The surface to cover on this target is mostly helical. Greasy side chains (leucine, isoleucine, methionine, phenylalanine) lie among acidic ones, and nearby loops add polar groups and a tyrosine. It belongs to FliS, the flagellar secretion chaperone, here from Campylobacterales; FliS is best known for guarding flagellin before export. The binder is a nanobody, which reaches its target mainly through three loops, CDR1, CDR2 and CDR3. Everything below is computed, not measured: the structures are models, and any statement about binding is a prediction that no experiment here has checked.

Target, FliS: MRQSAYNAYTQNQTGVYSPEKLIEMLYEGLLKFTSLAKRAIEMDDMEAKANYINRSTDIFIELLDSLSNDGSQMTAYLSGLYMHQIKSLAEANRKNSTQELDTIIHVVKVLLETWREETHVAAEVA

Starting binder: QVQLVESGGGLVQPGRSLRLSCAASGYDFPLYRTAWYRQAPGKQRELVASINVVGRTNYADSVKGRFTISRDNGKNTVYLQMNSLKPEDTAVYYCNVRRNSYWGQGTQVTVSS

Predicted complex (target, then binder):
């Protein structure tokens, strides 16, 4: 693995939570709100759908803004991945479709599991 | 219910300092960017400073070097330290979260001789 996602983020301390924990919490929020948006579509609740899609979009924007500006291949990959998810959220909203949301949920599950593994490895080395 | 409560404003002489606080509740404060805006009479509301989830800051050119934004996730509070205040800093200062979706009620800062 040439570069892990762990190294792609800015590592500033912001109080009680470590940067690693904050990123984990963002991924967990994405799973929560994207799943709630999917449920809202299934329940024909357009107001809840819009609310939860907007919350998921906000989190992807925070992830983009949290990436370091180091020019690395991993940073470029994650930036493109997050921008694509934002576009897919907008398409799900416009189409009132859960298919895009299912793909987003899968992507975020992989990111979260990989992030947890990488942060465990970093903690053991330190 | 989301609440943002600004405090710390007041009347001060030019060259003095103030520290504004924005106490947040009703949401997952650590997971969101927070920003300070200000609005002077007859002017549009303008961005003063922002701090993102991982602590990256941005400042308006007019306040760089004088103002410092910081956050304390343990207290759910964002601060704006305002040094070397000038009369043109006179405004109502608002904190804001989530792409202008939630605003506090503002705190008045008046800088006059």
């Amino acid at each position: 693995m040439r570069q892990s996602a762990y190294n792609a983020y800015t590592q500033n301390q912001t109080g009680v939570y470590s940067p690693e924990k904050l990123i984990e919490m963002l991924y967990e929020g994405l799973l929560k709100f994207t799943s709630l948006a999917k449920r809202a579509i299934e329940m024909d609740d357009m107001e809840a759908k819009a609310n939860y899609i907007n919350r998921s979009t906000d989190i992807f924007i925070e992830l983009l803004d949290s990436l370091s500006n180091d020019g690395s291949q991993m940073t470029a990959y994650l930036s493109g991945l997050y921008m694509h998810q934002i576009k897919s959220l907008a398409e799900a909203n416009r189409k009132n479709s859960t298919q895009e949301l299912d793909t987003i949920i899968h992507v975020v599950k992989v990111l979260l599991e990989t992030w947890r593994e990488e942060t465990h490895v970093a903690a053991e080395v330190a | 219910q989301v609440q943002l409560v600004e405090s710390g404003g007041g009347l001060v002489q030019p060259g003095r300092s103030l520290r504004l606080s924005c106490a947040a509740s009703g949401y997952d404060f650590p997971l969101y960017r927070t920003a300070w805006y200000r609005q002077a009479p007859g002017k549009q509301r303008e961005l003063v400073a922002s701090i993102n989830v991982v602590g990256r800051t941005n400042y308006a050119d007019s306040v760089k070097g004088r103002f410092t934004i910081s956050r304390d996730n343990g207290k759910n509070t964002v601060y704006l330290q305002m040094n070397s205040l000038k009369p043109e800093d006179t405004a109502v200062y608002y904190c804001n979260v989530r792409r202008n979706s939630y605003w506090g009620q503002g705190t008045q800062v008046t800088v006059s001789s």

Numbers count along each chain as shown. The reference is the best design so far, and a variant replaces it only when predicted to bind better. The first reference is the starting binder, for which the modelling finds no trustworthy way of docking.

Problem: Would you be so kind as to tell me whether the V53I, G55I, R56L variant, edited in CDR2, is predicted to bind FliS more tightly or more loosely than the reference?

Solution: More loosely, by prediction, so the reference stays. Val53 and Gly55 become larger and greasier, and Arg56 loses its positive charge. Neither design has a dependable pose, so no contacts can be compared and the result stays unexplained.

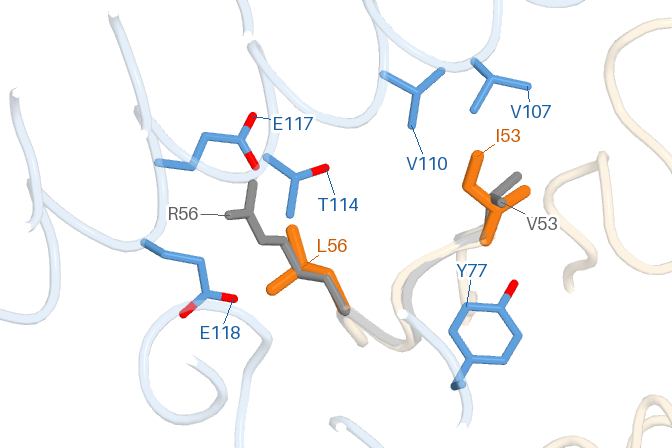
V53I and R56L, the old binder laid onto the new pose, near target Tyr77, Val107, Val110, Thr114, Glu117 and Glu118; old side chains are gray, new ones orange, target residues blue. Each close-up shows one of several predicted models, with close polar atoms joined by dashes; the discussion ignores those that don't recur across predictions.

Problem: Would L31F and Y32K in CDR1, with R99L in CDR3, help or hurt the interaction with the target?

Solution: Help, and by a large predicted margin; all three edits enter the reference. A confident pose now appears. Binder Phe31 rests against target Leu22, Lys32 forms a salt bridge with Asp58 and also lies against Glu62, and Leu99 only grazes Asp58. A positive lysine plausibly suits this acidic stretch, but the trial doesn't divide the credit.

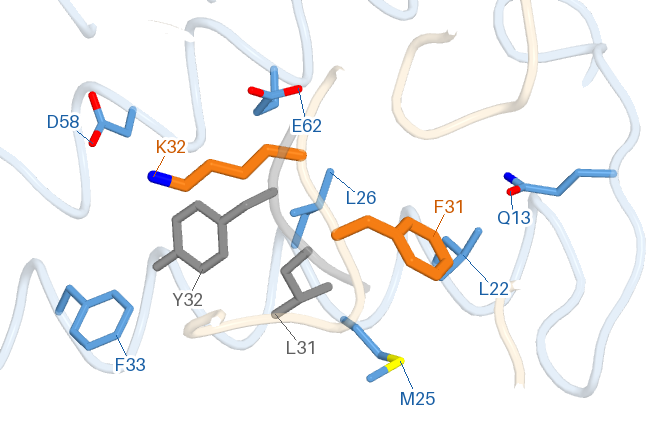
L31F and Y32K, with target Gln13, Leu22, Met25, Leu26, Phe33, Asp58 and Glu62.

Problem: Is the V54I, N100F variant, with one edit in CDR2 and one in CDR3, worth synthesizing if my goal is tighter predicted binding?

Solution: No, it is predicted to bind much worse, and the reference stands. There, Val54 touches target Ile23 and Ser66, while Asn100 has no lasting contact. The variant has no reliable pose. Isoleucine is only slightly larger than valine and just as greasy, so the contacts don't explain so large a drop.

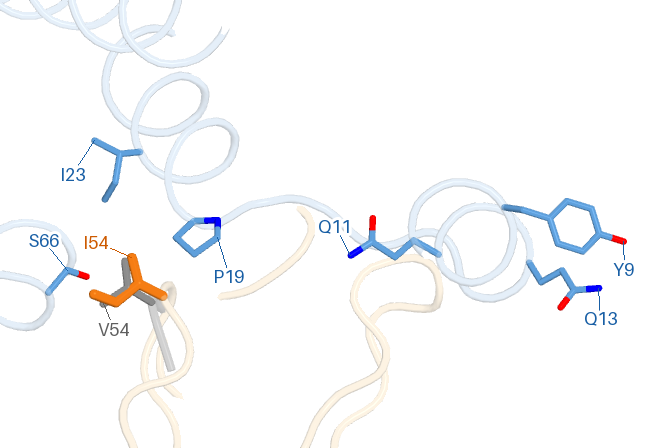
V54I, with target Tyr9, Gln11, Gln13, Pro19, Ile23 and Ser66.

Problem: Is the same pair, V54I and N100F, likely to strengthen predicted binding when R33K in CDR1 joins it?

Solution: No, the trio is predicted to weaken it, and the reference is kept. This time the pose is confident. Lys33 keeps Arg33's salt bridge with target Asp65 and its backbone hydrogen bond to Glu62, and Ile54 adds Pro19 to valine's contacts. Phe100 still touches nothing steadily. Elsewhere, though, Lys32 loses its salt bridge with Asp58, and hydrogen bonds from Val53 and Arg56 disappear. Losing that charge pair may outweigh the small gain in packing.

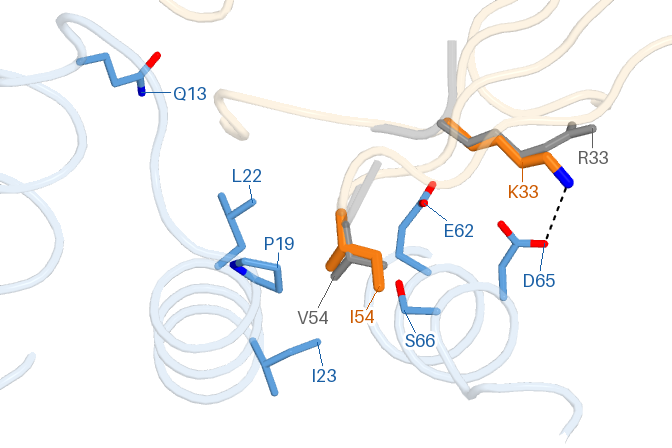
V54I and R33K, with target Gln13, Pro19, Leu22, Ile23, Glu62, Asp65 and Ser66.

Problem: Would you be so kind as to tell me whether D28Y and P30E in CDR1, plus N52I in CDR2, are predicted to make the binder hold the target more tightly or more loosely than the reference does?

Solution: Much more loosely, by prediction, so none is adopted. In the reference, Asp28 pairs its negative charge with target Arg55 and lies against Phe33, Pro30 sits against Met25, and the Asn52 side chain hydrogen-bonds to the backbone of Asp65. No confident pose survives the edits. Tyrosine cannot replace aspartate's charge, a likely part of the loss, though the three effects can't be separated.

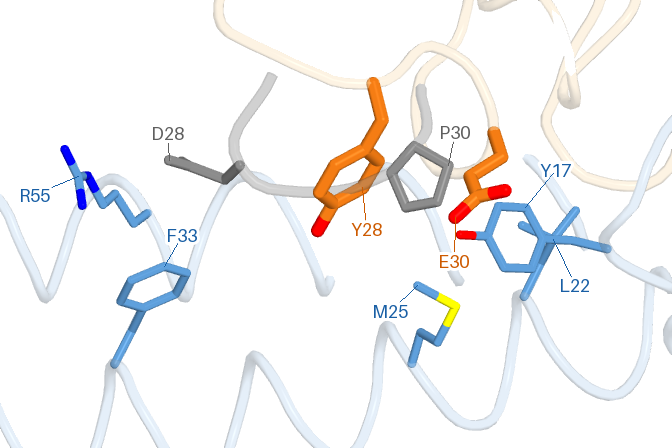
D28Y and P30E, the variant laid onto the earlier design's pose, with target Tyr17, Leu22, Met25, Phe33 and Arg55.

Problem: Would R33K in CDR1, with R98H and N100F in CDR3, help or hurt the interaction with the target?

Solution: Help, according to the prediction, and all three edits are carried forward. The binder shifts on the surface. Lys33 keeps the salt bridge with target Asp65 but gives up the backbone hydrogen bond to Glu62. His98 trades arginine's salt bridges with Glu62 and Asp65 for a hydrogen bond to Glu62. Phe100 again makes no steady contact. Phe31 leaves Leu22 and gains Gly29, Phe33 and Ile59, and this greasier setting may suit its aromatic ring. No single edit can claim the gain.

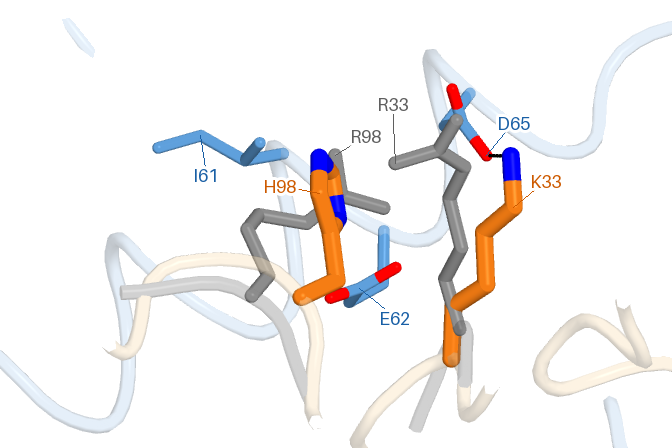
R98H and R33K, with target Ile61, Glu62 and Asp65.

Problem: Is the V53I, H98F variant, edited in CDR2 and CDR3, worth synthesizing if my goal is tighter predicted binding?

Solution: No, it is predicted to bind far worse, and the reference stays. Ile53 exchanges target Glu62 for Leu22 while keeping Leu26. Phe98 moves to Ile61 and loses histidine's hydrogen bond to Glu62, which a phenylalanine side chain cannot make. That may contribute, but the pose also shifts, Phe31 loses several contacts, and the two edits aren't tested apart.

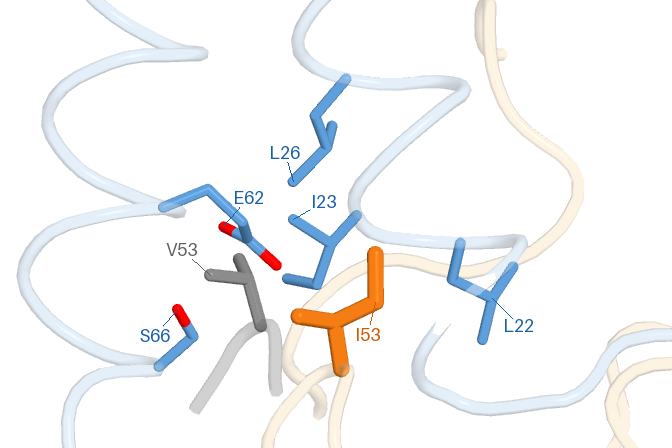
V53I, with target Leu22, Ile23, Leu26, Glu62 and Ser66.

Problem: Is the CDR2 pair N52T and V54L likely to strengthen predicted binding?

Solution: No, it is predicted to weaken it greatly, so neither edit is kept. Asn52 has only light contact with target Asp65 and Ser66, and Val54 lies against Ile23 and Ser66. The variant has no dependable pose. Leucine is as greasy as valine, so the old contacts alone don't account for the collapse.

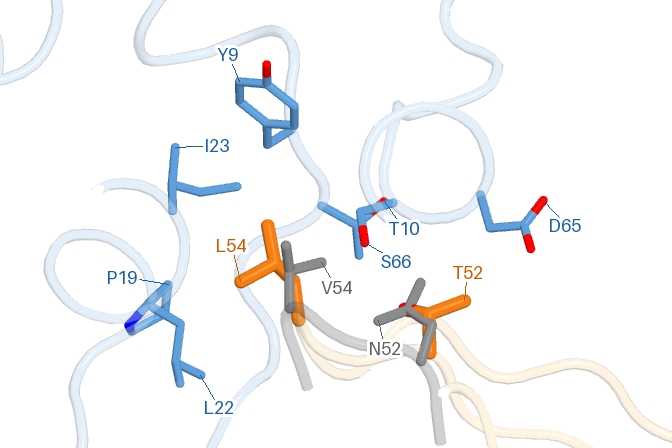
V54L and N52T, with target Tyr9, Thr10, Pro19, Leu22, Ile23, Asp65 and Ser66.

Problem: Would you be so kind as to tell me whether H98K, a lone edit in CDR3, is predicted to hold the target more tightly or more loosely than the reference?

Solution: Much more loosely, by prediction; His98 remains. Histidine hydrogen-bonds to target Glu62 and lies against it, whereas Lys98 finds no steady partner. The pose shifts too, taking Phe31 off Gly29, Phe33 and Ile59 and onto Leu22 and Met25. Losing the polar link to Glu62 is a plausible cause. Lysine's positive charge might be expected to suit a glutamate, and the contacts don't say why it fails to engage.

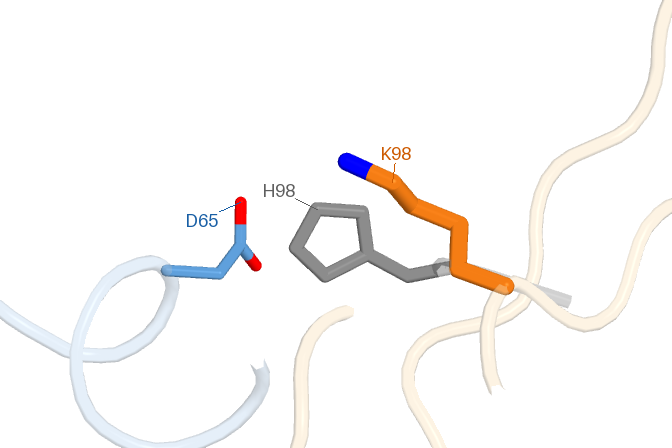
H98K, the old binder laid onto the new pose, with target Asp65.

Problem: Would F31Y, a single edit in CDR1, help or hurt the interaction with the target?

Solution: Help, by prediction, and Tyr31 joins the reference. It keeps phenylalanine's contacts with target Leu26, Gly29, Phe33 and Ile59 and adds Met25. Pro30 also meets Met25, and Arg56 now hydrogen-bonds through its side chain to the backbone of Tyr9 and touches Gln13. Tyrosine retains the aromatic ring while adding a polar hydroxyl, which may be why nothing is given up.

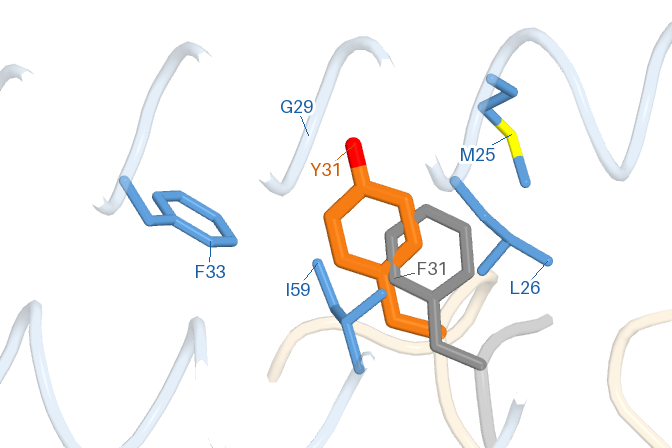
F31Y, with target Met25, Leu26, Gly29, Phe33 and Ile59.

Problem: Is the L99R variant, edited in CDR3 alone, worth synthesizing if my goal is tighter predicted binding?

Solution: No, it is predicted to bind less well, and Leu99 stays. Leucine lies against target Asp58, Ile61 and Glu62. Arginine gains a salt bridge with Asp58 and still touches Ile61, but leaves Glu62, and Arg56 loses Gln13. The new charge pair apparently doesn't repay the lost packing.

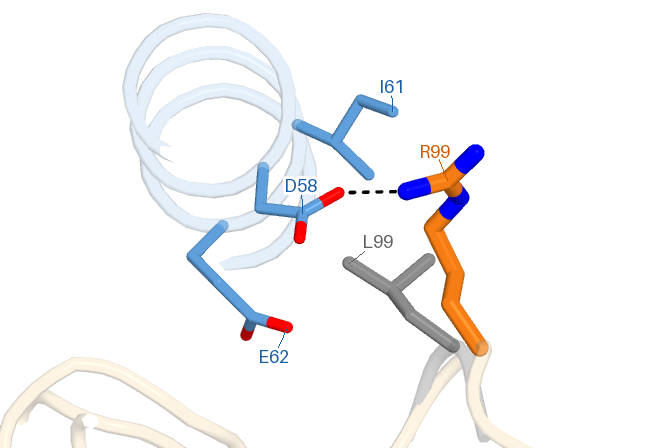
L99R, with target Asp58, Ile61 and Glu62.

Problem: Is the CDR1 trio Y31F, K33S and T34K likely to strengthen predicted binding?

Solution: No, it is predicted to weaken it severely, and the reference is unchanged. Tyr31 holds its greasy neighbors, Lys33 has a salt bridge with target Asp65 and a backbone hydrogen bond to Glu62, and Thr34 has no lasting contact. The variant has no trustworthy pose. Serine is short and uncharged, so it cannot renew the salt bridge. That is a likely factor, but not an isolated one.

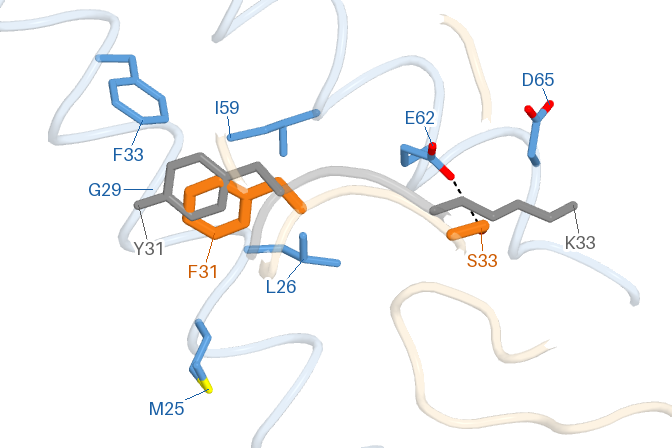
Y31F and K33S, with target Met25, Leu26, Gly29, Phe33, Ile59, Glu62 and Asp65.

Problem: Would you be so kind as to tell me whether T34H in CDR1 together with V54I in CDR2 is predicted to bind more tightly or more loosely than the reference?

Solution: More tightly, by prediction, and both edits are carried forward. Ile54 keeps valine's contacts with target Ile23 and Ser66, adds Tyr9 and Leu22, and gains a backbone hydrogen bond to Gln13. His34, like threonine, touches nothing steadily. Isoleucine's extra bulk probably helps it reach more of this greasy area, though T34H was changed alongside it.

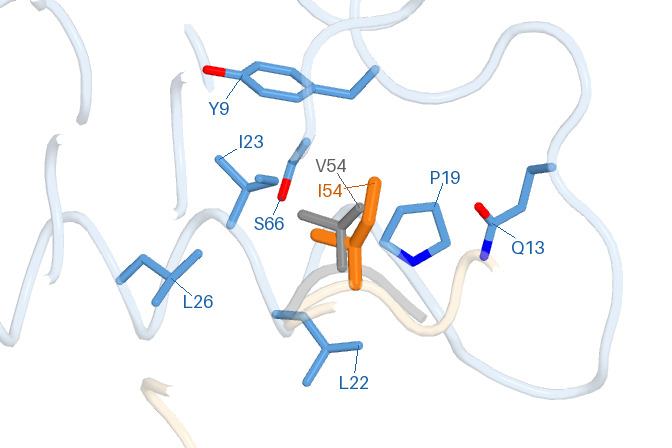
V54I, with target Tyr9, Gln13, Pro19, Leu22, Ile23, Leu26 and Ser66.

Problem: Would L99F, alone in CDR3, help or hurt the interaction with the target?

Solution: Hurt, by prediction, so Leu99 remains. Phenylalanine keeps target Asp58 and Ile61 and even adds Glu62, yet Lys33 no longer lies against Asp65. The bulkier ring may disturb its surroundings, but the contacts give only a weak explanation.

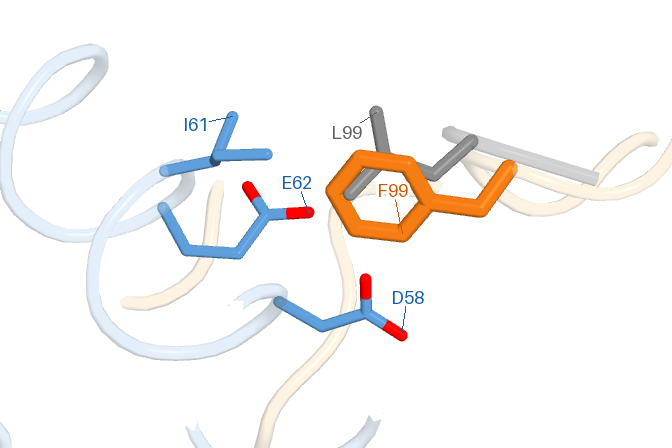
L99F, with target Asp58, Ile61 and Glu62.

Problem: Is the Y31F, I54V, H98R variant, with one edit in each CDR, worth synthesizing if my goal is tighter predicted binding?

Solution: No, it is predicted to bind far worse, and the reference holds. Phe31 loses target Met25 and Gly29. Val54 loses Tyr9, Leu22 and the backbone hydrogen bond to Gln13. Arg98 swaps its link to Glu62 for a salt bridge with Asp65. Valine's smaller size fits its shorter contact list, but the three changes arrive together.

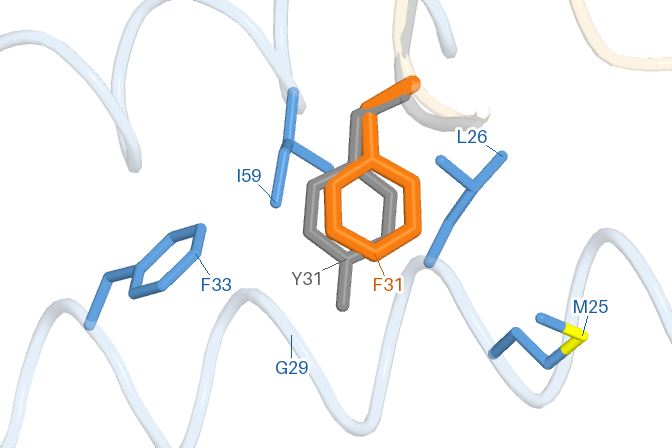
Y31F, with target Met25, Leu26, Gly29, Phe33 and Ile59.

Problem: Is the combination of Y31V in CDR1 with I54Q and R56S in CDR2 likely to strengthen predicted binding?

Solution: No, it is predicted to weaken it greatly, and nothing is adopted. Valine lacks the aromatic ring, glutamine puts a polar group where isoleucine meets target Tyr9, Leu22 and Ile23, and serine is too short to stand in for Arg56, whose side chain hydrogen-bonds to the backbone of Tyr9 and Ser66. No confident pose remains. Any of these changes could plausibly contribute.

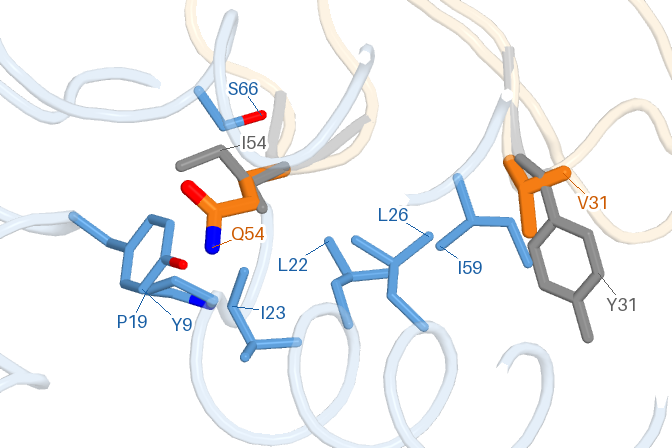
I54Q and Y31V, the variant laid onto the earlier design's pose, with target Tyr9, Pro19, Leu22, Ile23, Leu26, Ile59 and Ser66.

The overall best is therefore the T34H, V54I variant. It differs from the start by L31Y, Y32K, R33K, T34H, V54I, R98H, R99L and N100F, and is predicted to bind far better, with a confident pose.

Final binder: QVQLVESGGGLVQPGRSLRLSCAASGYDFPYKKHAWYRQAPGKQRELVASINVIGRTNYADSVKGRFTISRDNGKNTVYLQMNSLKPEDTAVYYCNVHLFSYWGQGTQVTVSS

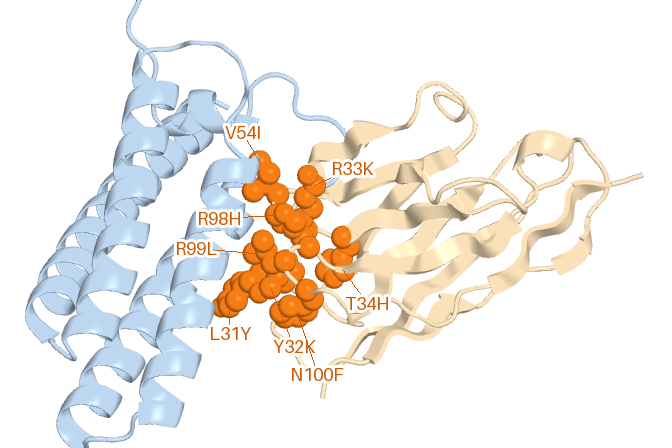
The whole final complex, target pale blue and binder pale orange, with the side chains that differ from the start as orange spheres.

What does this target want from a binder? In CDR1, the predictions favor an aromatic residue at position 31, among target Met25, Leu26, Gly29, Phe33 and Ile59, and tyrosine is predicted to beat phenylalanine when tested alone. Lysines at 32 and 33 answer the acidic Asp58 and Asp65. Asp28 answers Arg55, and Pro30 meets Met25, though both were tested only alongside other edits.

In CDR2, position 54 favors isoleucine against Tyr9, Leu22 and Ile23, with some doubt: V54I also appears in two losing combinations, and its gain came with T34H. Leucine and glutamine there appear only in losing groups. Val53 and Arg56 are best left alone on present evidence, since their replacements also fared badly, always in company.

In CDR3, the predictions favor histidine at 98, linked to Glu62; lysine fails there alone, phenylalanine and arginine in combinations. They favor leucine at 99, where arginine and phenylalanine each do worse alone. Positions 34 and 100 make no steady contact, so their value remains open. Above all, the predictions favor keeping the aromatic ring at 31 and the polar link to Glu62, and they warn against assuming that an added charge pair or one more contact improves predicted binding.